Engineer: A phenylalanine flanked by acidic residues marks this site on a DUF4327 domain-containing protein from Nostocales.

The target sequence is: MIQQVIHPMVKLQHNVQSLIESNIIKSDDKIWKIALLYGDEWQYWKQELLDFGFSTQDPIGDLLAVETWDDE

The starting antibody Fv is: VH: QVQLVQSGAEVKKPGSSVKVSCKASGGTISDLAISWVRQAPGQGLEWMGWILANNGRTNYAQKFQGRVIITADESSNTAYMELNSLKSEDTAVYYCAKLPTKRAGDRYYVSGKYYDIWGQGTMVTVSS VL: DIVLTQTPLSLPVSLGDQASISCRSSQSLLDSYGYTYFHWYLQKPGQSPKLLIYKVSNRFSGVPDRFSGSGSGTDFTLKISRVEAEDLGVYFCSQTYPLSPGTFGAGTKLELK

Predicted complex (target, then binder):
Amino acid sequence: MIQQVIHPMVKLQHNVQSLIESNIIKSDDKIWKIALLYGDEWQYWKQELLDFGFSTQDPIGDLLAVETWDDE
Amino acid sequence: QVQLVQSGAEVKKPGSSVKVSCKASGGTISDLAISWVRQAPGQGLEWMGWILANNGRTNYAQKFQGRVIITADESSNTAYMELNSLKSEDTAVYYCAKLPTKRAGDRYYVSGKYYDIWGQGTMVTVSS
Amino acid sequence: DIVLTQTPLSLPVSLGDQASISCRSSQSLLDSYGYTYFHWYLQKPGQSPKLLIYKVSNRFSGVPDRFSGSGSGTDFTLKISRVEAEDLGVYFCSQTYPLSPGTFGAGTKLELK
Repeated sequence: MIQQVIHPMVKLQHNVQSLIESNIIKSDDKIWKIALLYGDEWQYWKQELLDFGFSTQDPIGDLLAVETWDDE
Repeated sequence: QVQLVQSGAEVKKPGSSVKVSCKASGGTISDLAISWVRQAPGQGLEWMGWILANNGRTNYAQKFQGRVIITADESSNTAYMELNSLKSEDTAVYYCAKLPTKRAGDRYYVSGKYYDIWGQGTMVTVSS
Repeated sequence: DIVLTQTPLSLPVSLGDQASISCRSSQSLLDSYGYTYFHWYLQKPGQSPKLLIYKVSNRFSGVPDRFSGSGSGTDFTLKISRVEAEDLGVYFCSQTYPLSPGTFGAGTKLELK
């Protein structure tokens, strides 16, 4: 079965953008603040963020600035 | 296009240390994620650790924890892997390898979790 | 750690044969978004490994279309439709699933009969 694959960081970007639009977080907040919103899943997402080159001290806006993932 | 050029072969005695270099060209080392992987003669590949120079983090495989130090030097555009307390079973070819990256703003970010560029390898022989 | 088990460990072929190499993961490499953290590398004799297939089925730049990857979750296959001399070497599967260190299979040596 061939299905469209959504990059995990794209899903994270969408979730984070939704939180910004709802005024729950701001783009100049530090990435670690999203930990409060993911609970048990934070360790998974923290590792993904680190693996893709982000520091938890980077502004959330840096995550949202990445337009493409993989060699796509 | 980034290329990774490693230092030459080394012959070491048990108990000594080796420091293998991995010089980047066509890119800035601080924008890269560099992993070190070794291959003993006739054996498979074994991941040792990685460095993300832009956030200063390293992560080491448990097997090498306490014996391996991975660093990067921006001024020489070079990553290093130092393995201490060498034993004969550390005889292997040591590779550096990078992850693909994309630019966002003023910085580069990892765009995929697979090794797209490999250095040529450095043979380290540990013998008395 | 996630263990990758390759079969066979040695695959003797004649040039022009089809070849099939399997890799089984000790846990699923598929995330909840459909992304699979599984890749193939080829190490030709005397050379460093080179990326062949990433994310199960994507051929890396310059890889001929006689190579194809497939699989799901825990079971993955690399196929070569017609083996050529430059295809000889050792094939490694690899995983990069989060929360576990990246690991490699033991390798499958593709060699002439």

Analyst: All structures and outcomes here are computed rather than measured, so real binding may differ. Binder residues carry HC or LC for heavy or light chain, and the rest are the target's. Numbering is sequential along each chain.

Engineer: HC W50Y with LC Y35N: good idea or bad idea for binding?

Analyst: Bad idea; predicted binding drops. In CDR-L1, LC Y35 lies against V5, H7 and P8 and hydrogen-bonds to D70, while HC W50 in CDR-H2 only grazes Q47 and D51. Asparagine probably cannot span the tyrosine's contacts, but the mutant has no reliable pose and neither mutation is isolated.

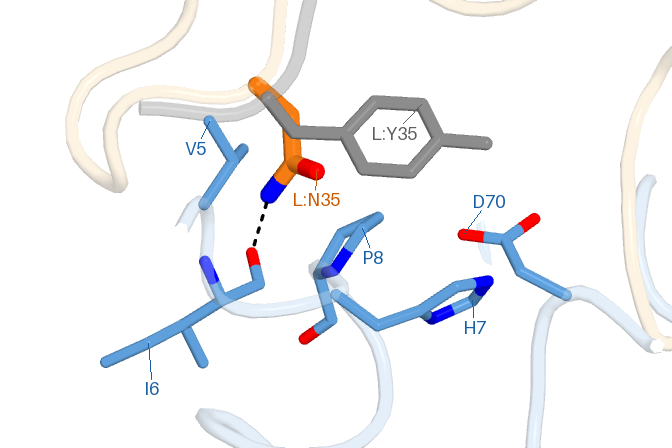
LC Y35N is shown near V5, H7, P8 and D70, with the old side chain gray, the new one orange and target residues blue. The close-ups each come from a single predicted structure, whose polar contacts are dashed; the text counts only contacts that most of the models share.

Engineer: Characterise the effect of LC Y37W.

Analyst: Neutral: modelled binding is about the same. This CDR-L1 tyrosine hydrogen-bonds to Y44 and E48, whereas tryptophan rests against P8 and F52. Nonpolar contact may offset the lost bonds. The parent sequence stays.

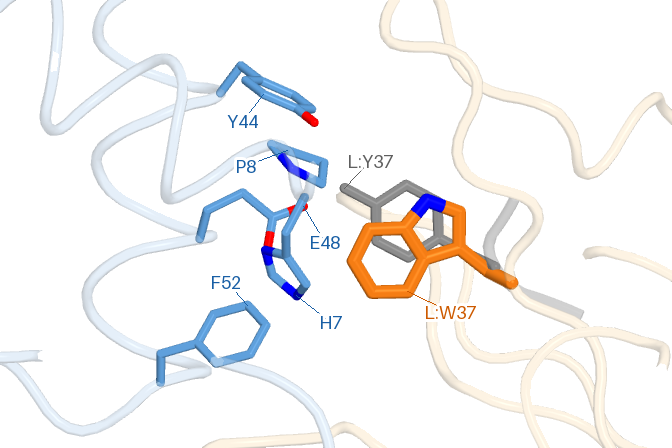
LC Y37W is shown with P8, Y44, E48 and F52.

Engineer: True or false: HC R57W with HC V110W weakens binding.

Analyst: True, it is predicted to become far weaker. HC R57 in CDR-H2 touches L50, and HC V110 in CDR-H3 sits against F52, pairing backbones with it. Two bulky rings may disturb that fit, though no dependable structure emerges to show how.

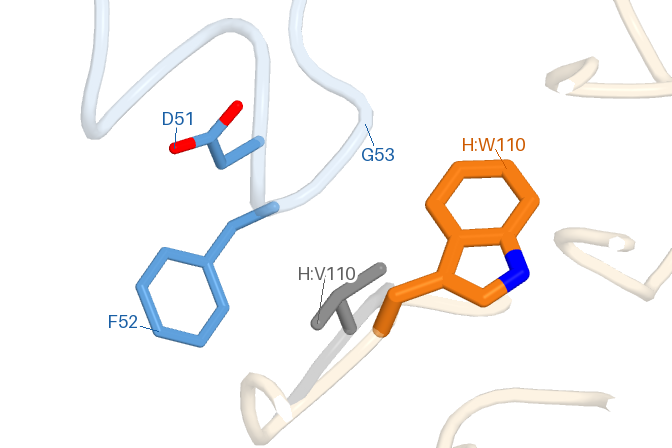
HC V110W is shown beside D51, F52 and G53.

Engineer: Is LC L99I deleterious?

Analyst: No, it is predicted to be neutral, and it is not kept. The CDR-L3 leucine contacts Y44 and Q47, and the similarly hydrophobic isoleucine retains Y44.

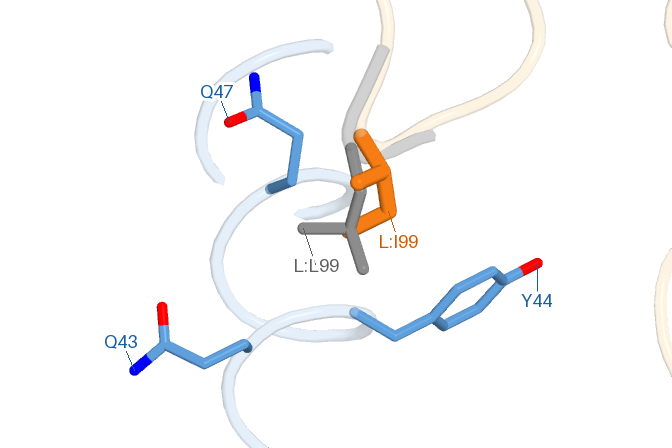
LC L99I is shown with Q43, Y44 and Q47.

Engineer: Is binding preserved with HC V110K and LC D31S?

Analyst: Preserved and greatly improved, by prediction. HC K110 keeps the F52 contacts, lies along D51 and hydrogen-bonds to its backbone. In CDR-L1, LC D31 puts a negative charge near E48, while serine merely brushes Y44. Both mutations plausibly suit the acidic surface, so neither gets sole credit. Elsewhere, HC R57 takes over the D58 salt bridge from HC R107. This mutant becomes the parent sequence.

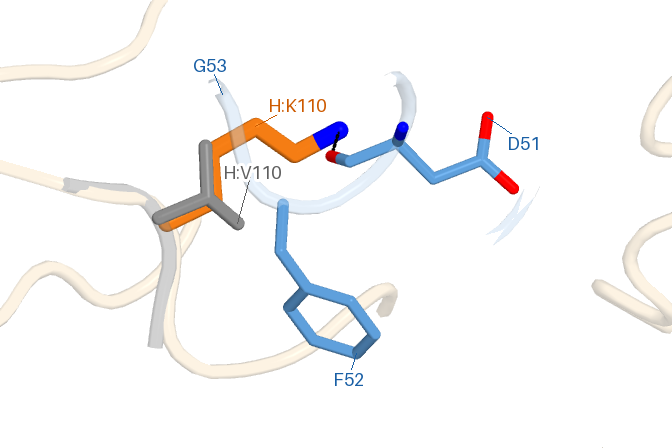
HC V110K is shown beside D51, F52 and G53.

Engineer: HC Y109K with LC Y37N: good idea or bad?

Analyst: Bad; expected binding falls sharply. HC Y109 in CDR-H3 covers G53, F54 and V66, while LC Y37 touches P8 and bonds to Y44 and E48. The mutant cannot be placed reliably, but losing both rings probably outweighs any benefit from added positive charge.

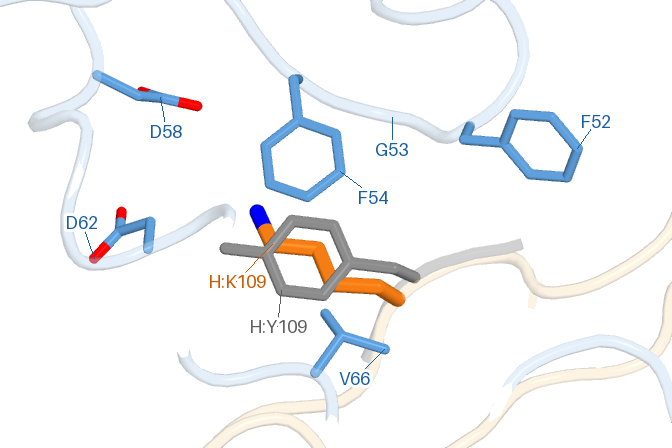
HC Y109K is shown with G53, F54, D62 and V66.

Engineer: Characterise HC P100A with HC K113L.

Analyst: Strongly unfavourable for predicted binding. Both lie in CDR-H3, where HC P100 has no stable target contact and HC K113 forms salt bridges with E48 and D51 while leaning on F52. Leucine cannot pair with those acids, a likely cause, although the proline may also shape the loop. The mutant's pose is uncertain.

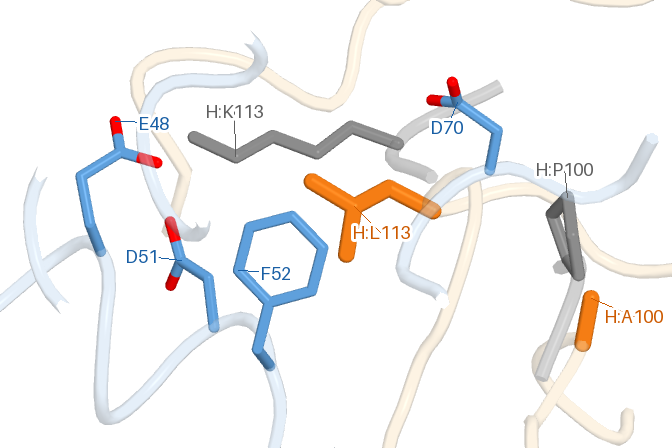
HC K113L and HC P100A are shown with E48, D51, F52 and D70.

Engineer: True or false: LC Y33F makes a weaker binder.

Analyst: False; computed binding barely shifts. Either ring at this CDR-L1 position meets P8, K11 and W45, so the hydroxyl's lost bond to Y44 seems dispensable. The parent sequence keeps tyrosine.

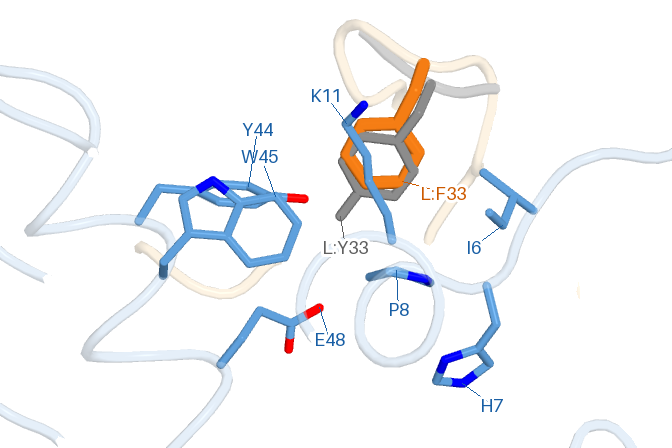
LC Y33F is shown among P8, K11, Y44 and W45.

Engineer: Is LC Y97S deleterious?

Analyst: No; it is predicted to be advantageous, and it joins the parent sequence. The CDR-L3 tyrosine rests on Y44, whereas serine only skims D51. Elsewhere, HC K102 gains a salt bridge with D71 and HC Y109 a hydrogen bond to D58. The smaller residue may let the loops settle differently, but its own contacts do not explain the gain.

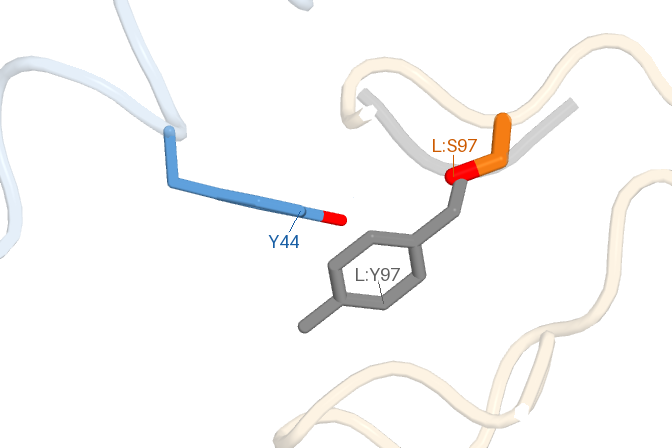
LC Y97S is shown next to Y44.

Engineer: Is binding preserved with HC L99I and LC F60Y?

Analyst: Yes, essentially preserved in the prediction. These positions, in CDR-H3 and CDR-L2 respectively, make no lasting target contact before or after. Neither conservative mutation is kept.

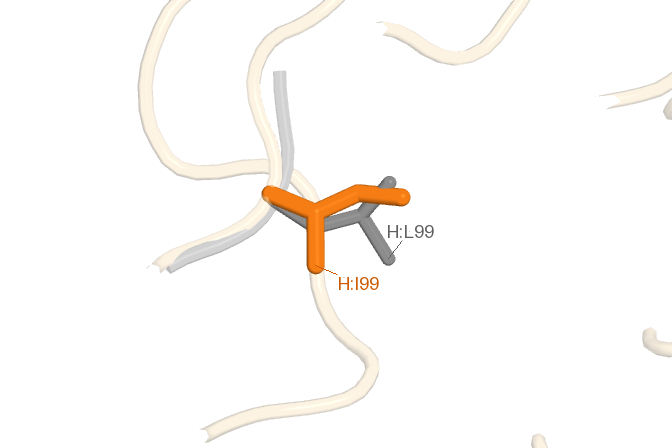
HC L99I is shown with no target residue close enough to draw.

Engineer: LC Y33D with LC P98V: good idea or bad?

Analyst: Bad; modelled binding drops steeply. LC Y33 contacts K11, Y44 and W45 and hydrogen-bonds to E41 and W45, but aspartate reaches only P8 and K11. In CDR-L3, valine keeps the proline's contacts with Y44, Q47 and E48. That points to trading a ring for an acid near E41, though the valine may contribute.

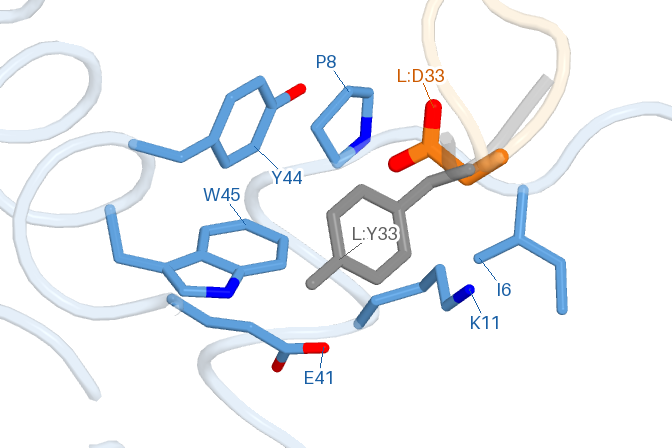
LC Y33D is shown among P8, K11, E41, Y44 and W45.

Engineer: Characterise the effect of HC D106P.

Analyst: Neutral: expected binding hardly changes. Neither residue at this CDR-H3 position steadily engages the target, suggesting that removing an acid does little without an acidic neighbour across the interface. The parent sequence stays.

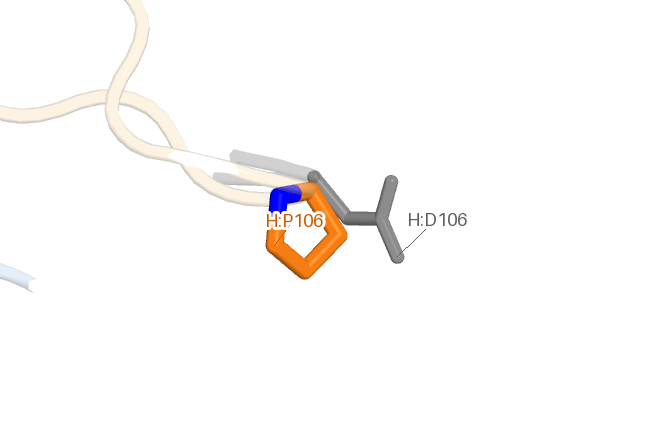
HC D106P is shown with no target residue in drawing range.

Engineer: True or false: HC P100M with HC Y109M weakens binding.

Analyst: True, predicted binding weakens. HC Y109 hydrogen-bonds to D58 and D62, while methionine offers only packing against F54 and V66. HC P100 now rests on D71, which its replacement scarcely reaches. HC K110 also loses its backbone pairing with F52, so CDR-H3 may sit less snugly.

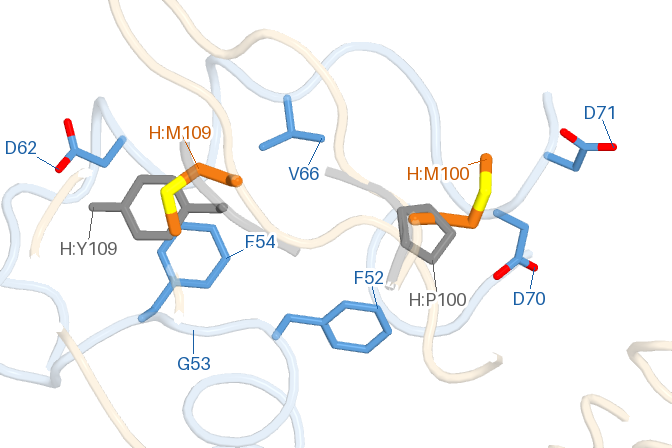
HC Y109M and HC P100M are shown with F54, D62, V66 and D71.

Engineer: Is HC A104R with LC S31Y deleterious?

Analyst: Yes, deleterious in the prediction. HC A104 in CDR-H3 fits against D62 and A65, whereas arginine keeps only A65 and gains no salt bridge. LC Y31 makes fuller contact with Y44 than serine does. Extra bulk at either position may be the cost, but the contacts leave that open.

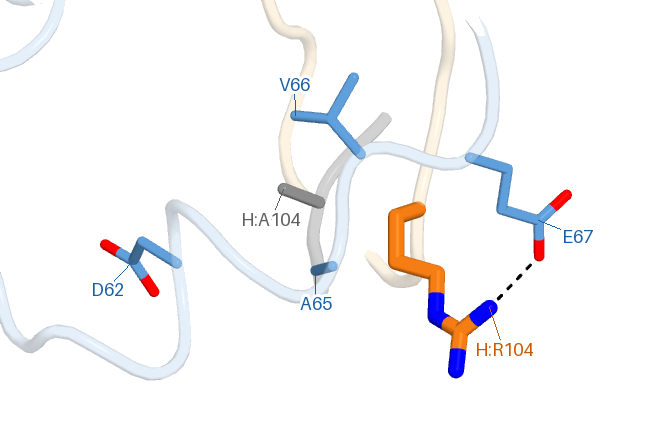
HC A104R is shown near D62, A65 and V66.

Engineer: Is binding preserved with HC K110W and LC K55P?

Analyst: No, computed binding is reduced. Tryptophan keeps the D51 and F52 contacts and adds G53, while proline in CDR-L2 loses the LC K55 salt bridge with E72. Each mutation removes a positive charge, which probably lessens attraction to this acidic site.

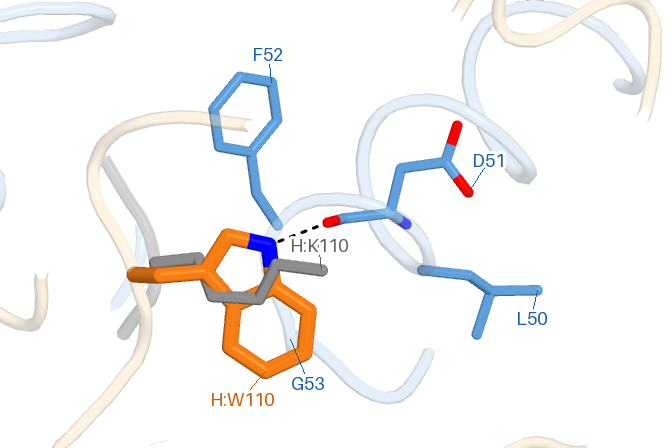
HC K110W is shown beside D51, F52 and G53.

Engineer: HC Y109D with HC G112V: good idea or bad?

Analyst: Bad; predicted binding falls a long way. Aspartate replaces a ring that covers G53 and F54 and bonds to D58 and D62, acids likely to repel it. HC G112 in CDR-H3 lightly touches F52 and D70, where valine may not fit. Both explanations are tentative without a trustworthy pose.

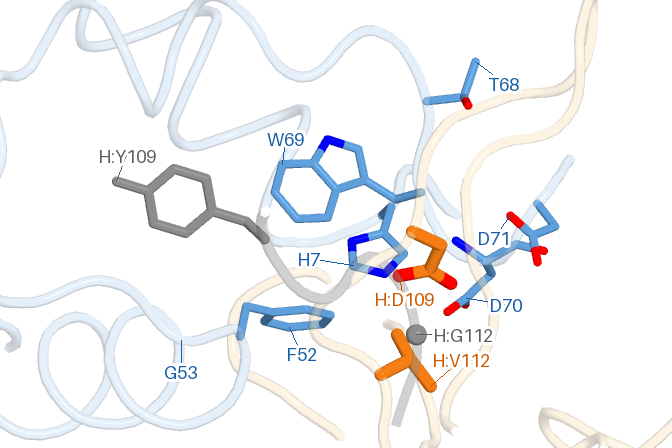
HC Y109D and HC G112V are laid onto the parent sequence's pose near F52, G53, W69 and D70.

Engineer: Which design comes out best, and what does this target want?

Analyst: The best carries HC V110K, LC D31S and LC Y97S, and is predicted to bind far better than the start.

Its sequence is: VH: QVQLVQSGAEVKKPGSSVKVSCKASGGTISDLAISWVRQAPGQGLEWMGWILANNGRTNYAQKFQGRVIITADESSNTAYMELNSLKSEDTAVYYCAKLPTKRAGDRYYKSGKYYDIWGQGTMVTVSS VL: DIVLTQTPLSLPVSLGDQASISCRSSQSLLSSYGYTYFHWYLQKPGQSPKLLIYKVSNRFSGVPDRFSGSGSGTDFTLKISRVEAEDLGVYFCSQTSPLSPGTFGAGTKLELK

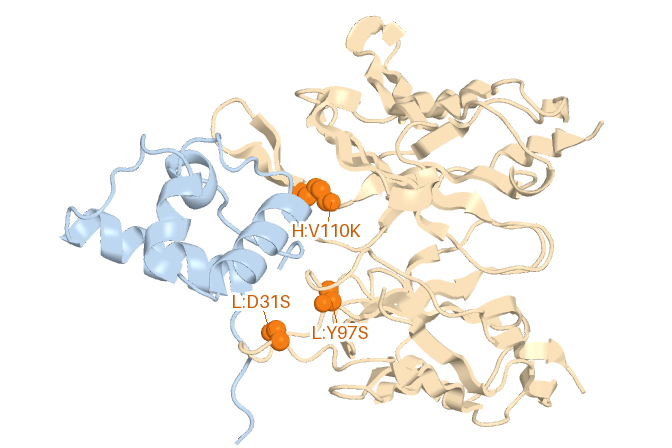
The final complex is shown with the target pale blue, the binder pale orange and the mutated side chains as orange spheres.

Analyst: The predictions favour positive side chains placed directly against the target's acids. HC K110 and HC K113 meet the E48, D51 and F52 patch, while HC R57, HC R107, HC K102 and LC K55 pair with D58, D62, D71 and E72 respectively. Backbone bonds from HC K110 to F52 and HC S111 to D70 further anchor CDR-H3.

They also favour aromatic rings: tyrosine at HC 109 and LC 35, tyrosine or phenylalanine at LC 33, and tyrosine or tryptophan at LC 37. Small residues appear to suit LC 31, LC 97 and HC 104. Much of this rests on paired mutations, but the predictions argue against stripping those rings, removing the interface lysines, or placing acids at LC 31, LC 33 or HC 109.